# Mutating a nanobody against ClpS

The target is the ATP-dependent Clp protease adapter protein ClpS from Cyanobacterium.

Target sequence: MSTQVINKPDTKSNTKRRHDPGYKVLLHNDSYNTMEYVVQVLMETVSLSEPQAVSVMMETHQTGVGLVTTCALEHAEFYCESLKSRGLTSTIEPAE

Starting nanobody, numbered sequentially along the chain: EVQLVESGGGLVQAGGSLRLSCVASGILDSDNPLAWYRQPPGNERDWVATITSETTYYADSVKGRFTVSRDNAKNTLYLQMNSLEPEDTATYYCWDFSRKIWGQGTLVTVSS

Predicted structure:
Amino acid sequence: MSTQVINKPDTKSNTKRRHDPGYKVLLHNDSYNTMEYVVQVLMETVSLSEPQAVSVMMETHQTGVGLVTTCALEHAEFYCESLKSRGLTSTIEPAE
Amino acid sequence: EVQLVESGGGLVQAGGSLRLSCVASGILDSDNPLAWYRQPPGNERDWVATITSETTYYADSVKGRFTVSRDNAKNTLYLQMNSLEPEDTATYYCWDFSRKIWGQGTLVTVSS
Repeated sequence: MSTQVINKPDTKSNTKRRHDPGYKVLLHNDSYNTMEYVVQVLMETVSLSEPQAVSVMMETHQTGVGLVTTCALEHAEFYCESLKSRGLTSTIEPAE
Repeated sequence: EVQLVESGGGLVQAGGSLRLSCVASGILDSDNPLAWYRQPPGNERDWVATITSETTYYADSVKGRFTVSRDNAKNTLYLQMNSLEPEDTATYYCWDFSRKIWGQGTLVTVSS
């Protein structure tokens, strides 16, 4: 009866040793929502301060995409779905 | 109570320049985003420019011709308008994002 390493420690250990930069929550420009509504939703769903929400809204309007926040995957998924449920267009992507 | 008062509007020929001012009756927080909007005759109010604590933003129709700035010591927001076109004719309003208040407006008329 051989005593052996049963699990796959190196793959999981290697993943755990890497710096995890998190996920970006992105907002995409749309033609439906007013600037005021976008600011309101960002403050209510992501808890941004008003200056932060205005900056995200303005960057989104000017460039087509704005960075809402960077956070752990589970929070990024939650924020993204919450923004979409409020009628905004949002995606997530790895920060690195 | 805080009030915003715009001034500097008037009649100008196309190609000319004007500088608008918006003076707040109370202290403006430097973090407070401020904006200019305009309402052309018979039309809806359109966004023109926004200034935040970090940078400025402009509508495509005014980019390169208009410059928004602020002087916190004077509680004043400015809009420098150069190379004016007849399509810039409108009543110009300042907007305070934090207090959600508008100024009374100042009329700019650009003649051909």

All structures and outcomes here come from comparing computed models of the complex, not from measurement.

1. The first trial makes Y57F in the nanobody's CDR2, where the tyrosine lies against target M58, E59 and Q62 and hydrogen-bonds to E59. The mutation is predicted to destabilize the complex, so the starting design remains the incumbent, the best so far. F57 touches only target S55 and M58. Removing the hydroxyl removes the hydrogen bond, which probably held the ring near E59 and Q62.

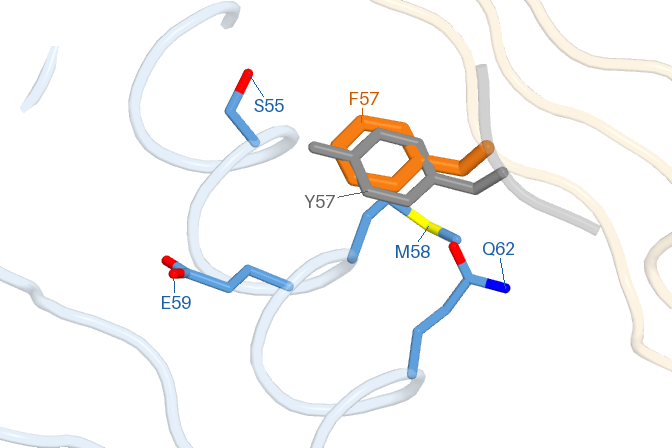
Y57F beside target S55, M58, E59 and Q62, with the old side chain gray, the new one orange and target residues blue. These views use one predicted model apiece and draw its polar contacts as dashes; some don't hold up in repeat predictions, and the text doesn't count them.

2. P33Y changes a CDR1 proline that rests on target P51 and V54. Computed binding falls sharply, and the mutation is dropped. The model cannot place this variant on the target with confidence. A tyrosine may be too large for the space, and the loop may also depend on proline's rigidity.

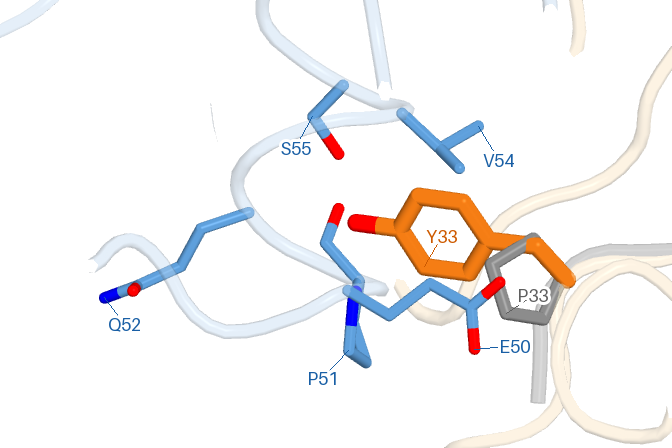
P33Y overlaid on the incumbent's pose, with target E50, P51, Q52, V54 and S55.

3. Two CDR2 mutations come together, T52V and Y57W. T52 only grazes target V54 and S55, while Y57 contacts target M58, E59 and Q62. The pair scores above the incumbent and replaces it. V52 settles against target P51 and V54, and nanobody D31 now reaches P51 too. W57 covers target S55, M58 and Q62 and keeps a hydrogen bond to E59. Valine plausibly suits its nonpolar neighbors, and tryptophan offers a broad ring with an NH donor, but this trial cannot divide the credit.

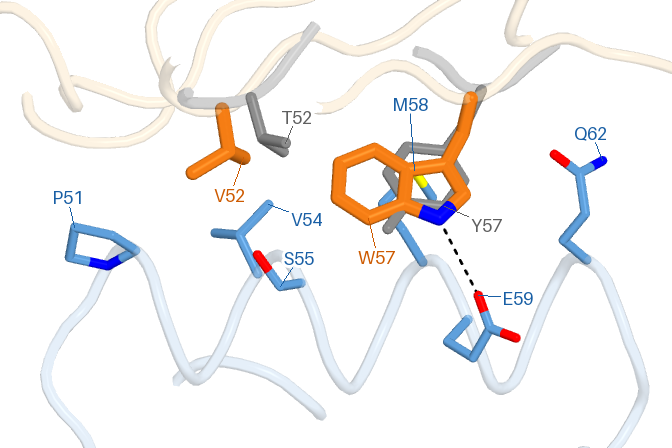
T52V and Y57W with target P51, V54, S55, M58, E59 and Q62.

4. In CDR3, S98A replaces a serine that hydrogen-bonds to target E50. The mutation is predicted to improve binding and is carried forward. A98 makes only a glancing contact with E50, so the contacts do not explain the gain. One possibility is that the serine's bond did not repay the cost of taking water away from two polar groups.

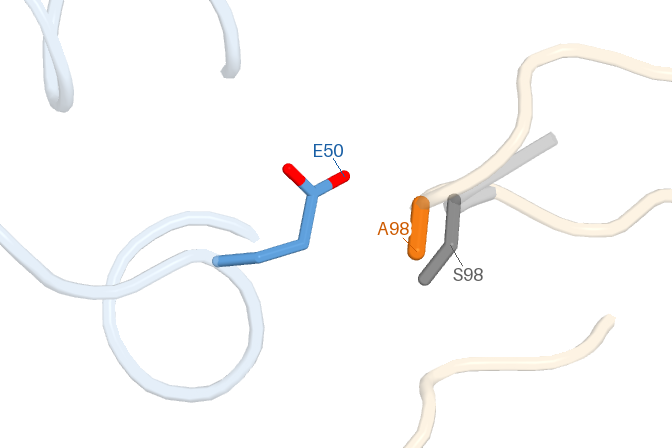
S98A beside target E50.

5. Y58F alters a CDR2 residue whose backbone hydrogen-bonds to target Q62. Computed binding is essentially unchanged, and the incumbent stays. F58 makes the same bond, as expected for a contact that does not use the tyrosine hydroxyl.

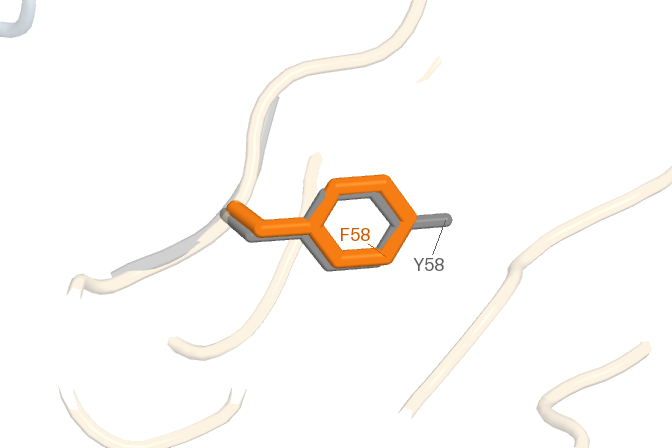
Y58F, with no target residue close enough to be drawn.

6. This trial combines Y58D with W95Y in CDR3. Y58 has its backbone bond to target Q62, and W95 leans on target E36. The variant scores about level with the incumbent and is not kept. D58 preserves the backbone bond, while Y95 scarcely reaches E36. Unless the two effects cancel, neither the ring at 58 nor close packing at 95 contributes much.

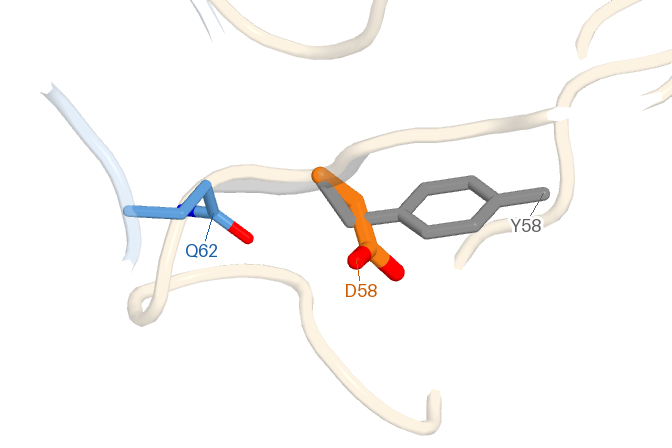
Y58D beside target Q62.

7. F97R and A98V change adjacent CDR3 residues. F97 sits against target V54 and M57, and A98 brushes target E50. Together they are predicted to destabilize the complex severely, and both are discarded. No reliable binding position emerges. Putting a charged arginine against a nonpolar patch is a likely cause, although the branched valine could also contribute.

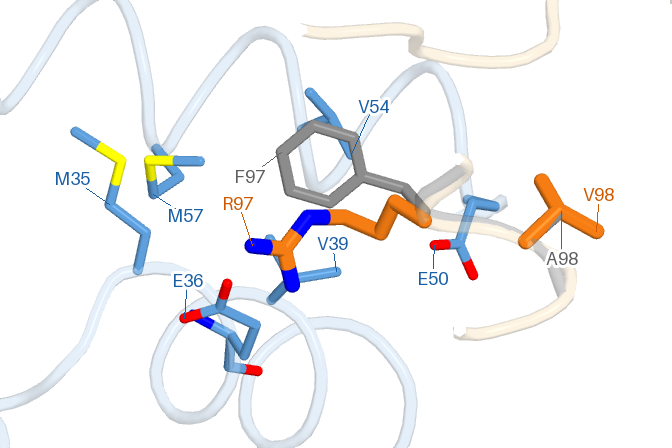
F97R and A98V overlaid on the incumbent's pose, with target M35, E36, V39, E50, V54 and M57.

8. T50R replaces a CDR2 threonine that touches target M58. The variant scores far below the incumbent, which stands. Its placement on the target is too uncertain to assign contacts. A long, charged side chain probably finds neither room nor a suitable partner beside the methionine.

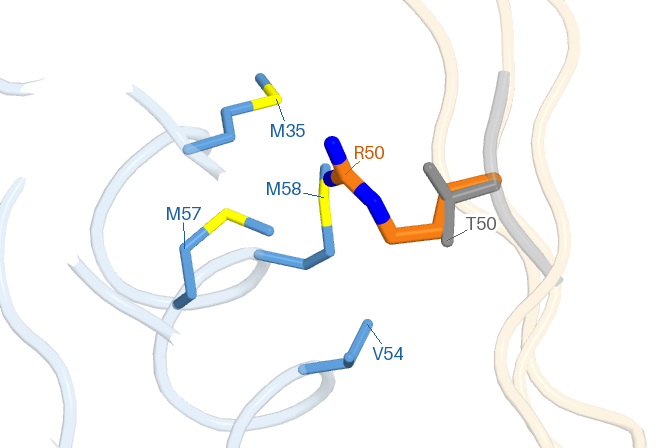
T50R overlaid on the incumbent's pose, with target M35, V54, M57 and M58.

9. V52L adds one carbon to the CDR2 residue nestled against target P51 and V54. Computed binding goes down, so valine is retained. L52 touches P51 but not V54, and nanobody D31 and P33 both lose their contacts with P51. Since both side chains are nonpolar, shape is the likely issue: the longer leucine may hold CDR1 away from the target.

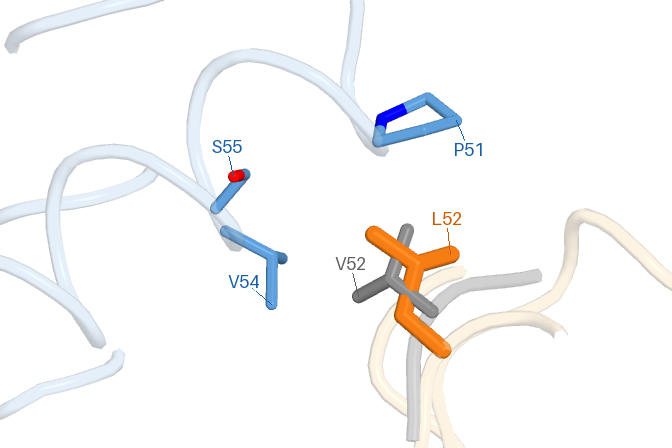
V52L with target P51, V54 and S55.

10. W57F shrinks the CDR2 ring that spans target S55, M58 and Q62. This is predicted to impair binding, and the incumbent keeps its tryptophan. F57 still meets M58 and Q62 but no longer S55. The smaller ring presumably covers less of the helix, and it has no donor to offer target E59.

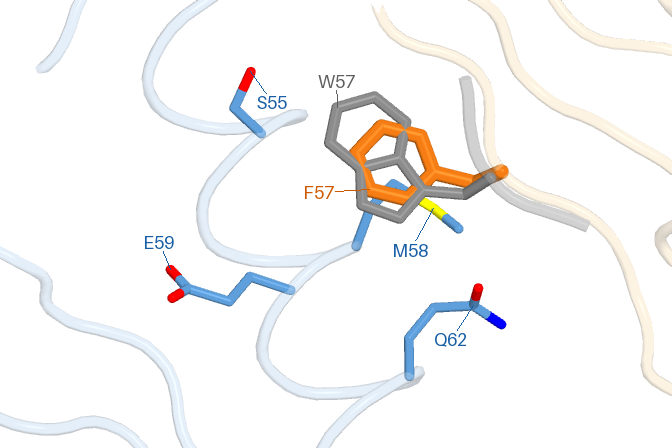
W57F with target S55, M58, E59 and Q62.

11. F97W enlarges the CDR3 ring that lies on target V54 and M57. The mutation is predicted to stabilize the complex, and the variant becomes the incumbent. W97 keeps both contacts and extends to target E36 and V39. Nanobody K100 also gains a salt bridge with target E50, while nanobody P33 loses a contact with that glutamate. The larger ring probably fills this mostly nonpolar site more completely, and the new charge pair may help.

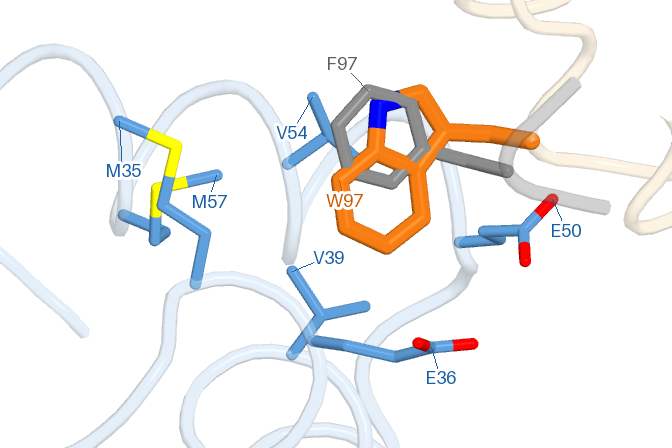
F97W with target M35, E36, V39, E50, V54 and M57.

12. W57F is now paired with A98T. In the incumbent, W57 contacts target S55, M58 and Q62 and hydrogen-bonds to E59, while the A98 backbone hydrogen-bonds to target E50. The pair scores below the incumbent and is set aside. F57 touches all four of the tryptophan's partners but makes no hydrogen bond, and T98 bonds to E50. W57F alone already lowered computed binding, so it could account for the result, leaving the threonine's effect unresolved.

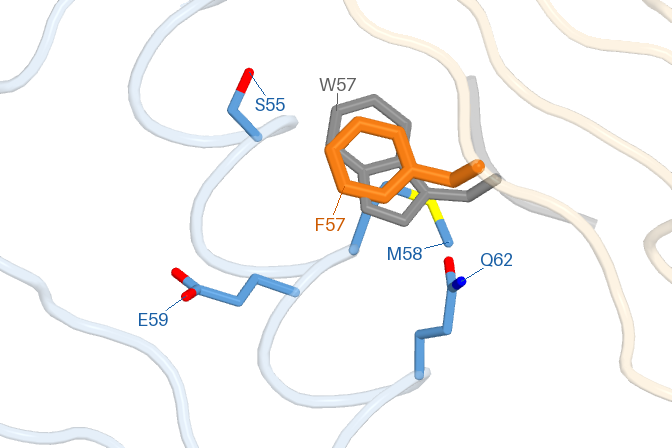
W57F shown with target S55, M58, E59 and Q62.

13. D31A trims a CDR1 aspartate that rests against target P51. Predicted binding hardly moves, and D31 stays. A31 is only marginally in contact with P51, which suggests that neither this packing nor the negative charge matters much.

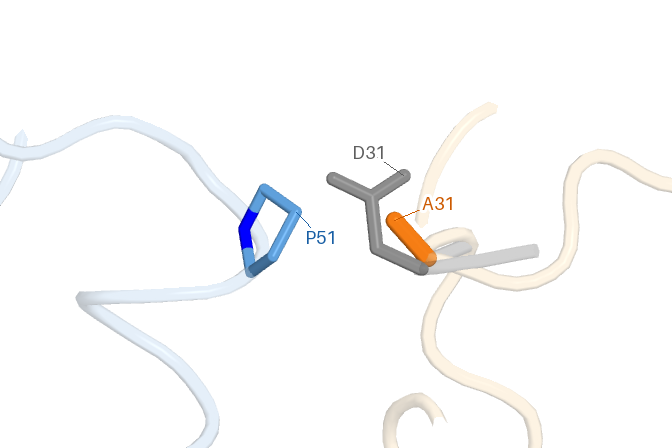
D31A beside target P51.

14. S53D and W57F are made together in CDR2. S53 has no consistent contact with the target, whereas W57 lies across target S55, M58 and Q62 and bonds to E59. Computed binding drops, and neither mutation is adopted. D53 also makes no lasting contact. F57 keeps only M58 and Q62, and nanobody D31 loses target P51. The smaller ring and missing hydrogen bond are again a plausible explanation, though a cost from the aspartate cannot be excluded.

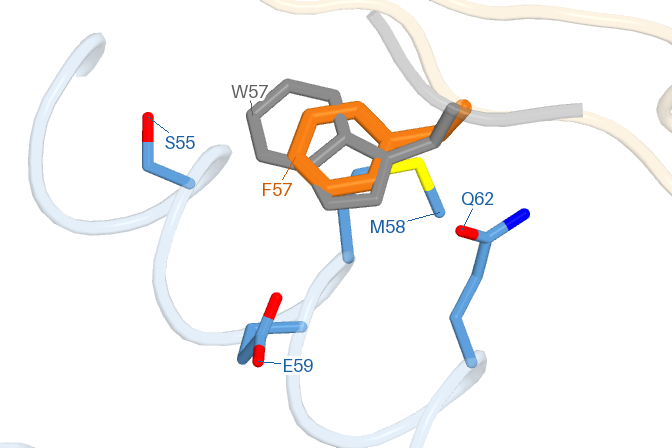
W57F next to target S55, M58, E59 and Q62.

15. W57R puts a positive charge in place of the ring that covers target S55, M58 and Q62 and bonds to E59. It is predicted to impair binding greatly and is rejected. The model finds no convincing arrangement for the complex. Arginine could in principle pair with E59, but a flexible chain is probably a poor substitute for a broad aromatic face over M58.

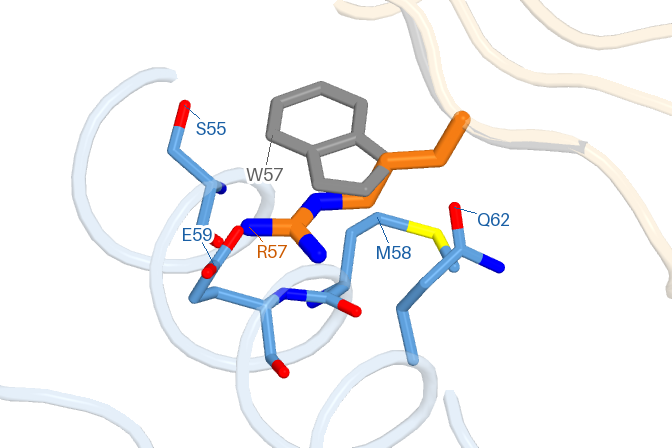
W57R overlaid on the incumbent's pose, with target S55, M58, E59 and Q62.

16. W97T swaps the CDR3 tryptophan, which touches target E36, V39, V54 and M57, for a small polar residue. Computed binding goes down steeply, so W97 remains. The nanobody has no dependable position on the target. Threonine likely leaves most of the site empty, and because this mutation is made alone, it points to the ring at 97 as an anchor.

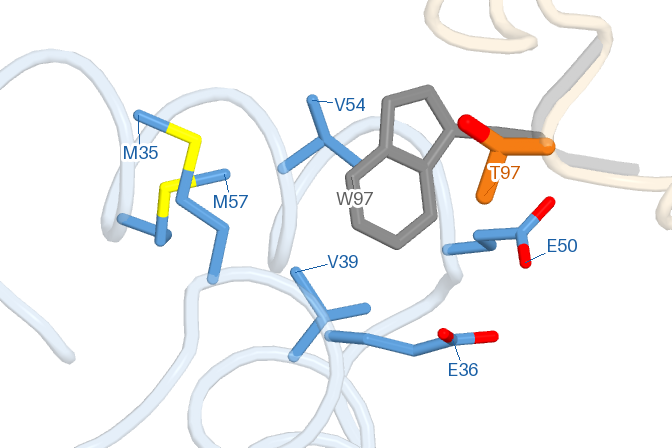
W97T overlaid on the incumbent's pose, with target M35, E36, V39, E50, V54 and M57.

17. V52F introduces a ring where the CDR2 valine meets target P51 and V54. The variant falls far below the incumbent and is not carried forward. F52 touches only P51, and the nanobody shifts on the target. Its D31 loses target P51, and its A98 loses the backbone bond to target E50. Together with leucine, this suggests a tight space in which more bulk causes more disruption.

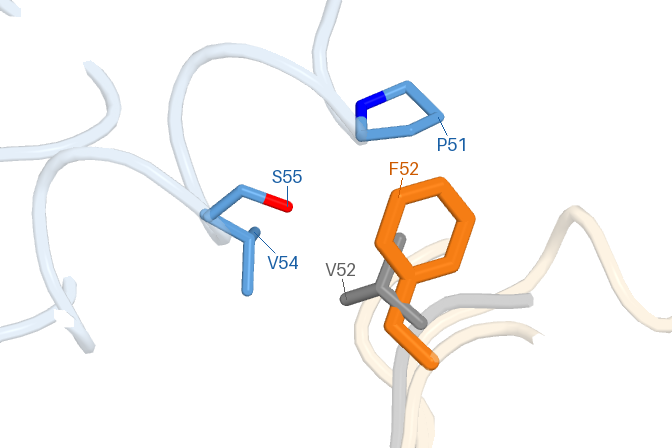
V52F with target P51, V54 and S55.

18. A98D adds a carboxylate to the CDR3 residue whose backbone bonds to target E50. The mutation is predicted to destabilize the complex, and alanine is kept. The backbone bond survives, but D98 places a negative charge close to E50, and repulsion between them is the likely cost.

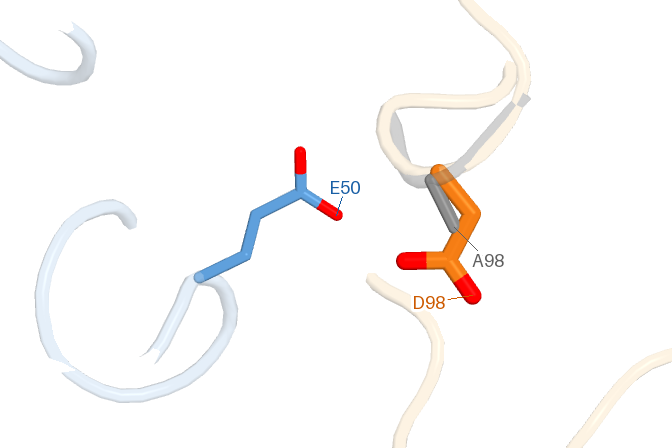
A98D beside target E50.

The best design overall comes from trial 11 and carries T52V, Y57W, F97W and S98A. It scores far above the starting nanobody, and its interface is modelled with confidence.

Final sequence: EVQLVESGGGLVQAGGSLRLSCVASGILDSDNPLAWYRQPPGNERDWVATIVSETTWYADSVKGRFTVSRDNAKNTLYLQMNSLEPEDTATYYCWDWARKIWGQGTLVTVSS

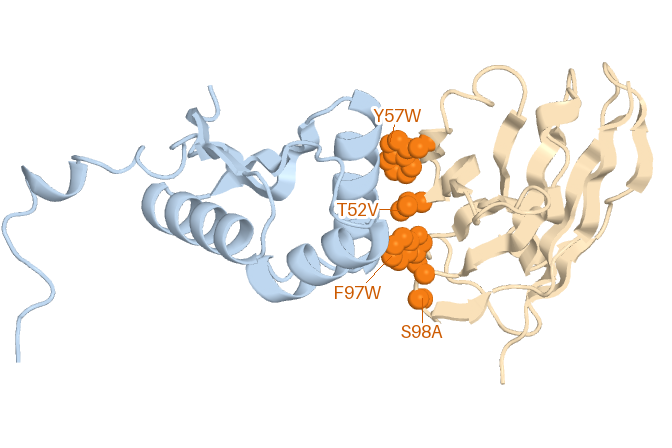
The whole final complex, with the target pale blue, the nanobody pale orange and the side chains that differ from the start as orange spheres.

Against this helical surface of ClpS, the predictions favor two large aromatic side chains. Nanobody W97 covers target E36, V39, V54 and M57, while nanobody W57 covers target S55, M58 and Q62 and hydrogen-bonds to E59. Phenylalanine scores below tryptophan at both positions, and threonine at 97 or arginine at 57 scores far below it. Framework W47 also lies on target M35, M58 and H61, but its importance is untested.

Elsewhere the predictions favor compact residues: P33 and V52 against target P51 and V54, and T50 against target M58. Avoid extra bulk at these positions, and probably charge at 50. Near target E50, they favor a small, neutral alanine at 98 over serine or aspartate, with nanobody K100 supplying an opposite charge. Nanobody positions 31 and 58 appear tolerant, the first making a dispensable contact and the second bonding through its backbone.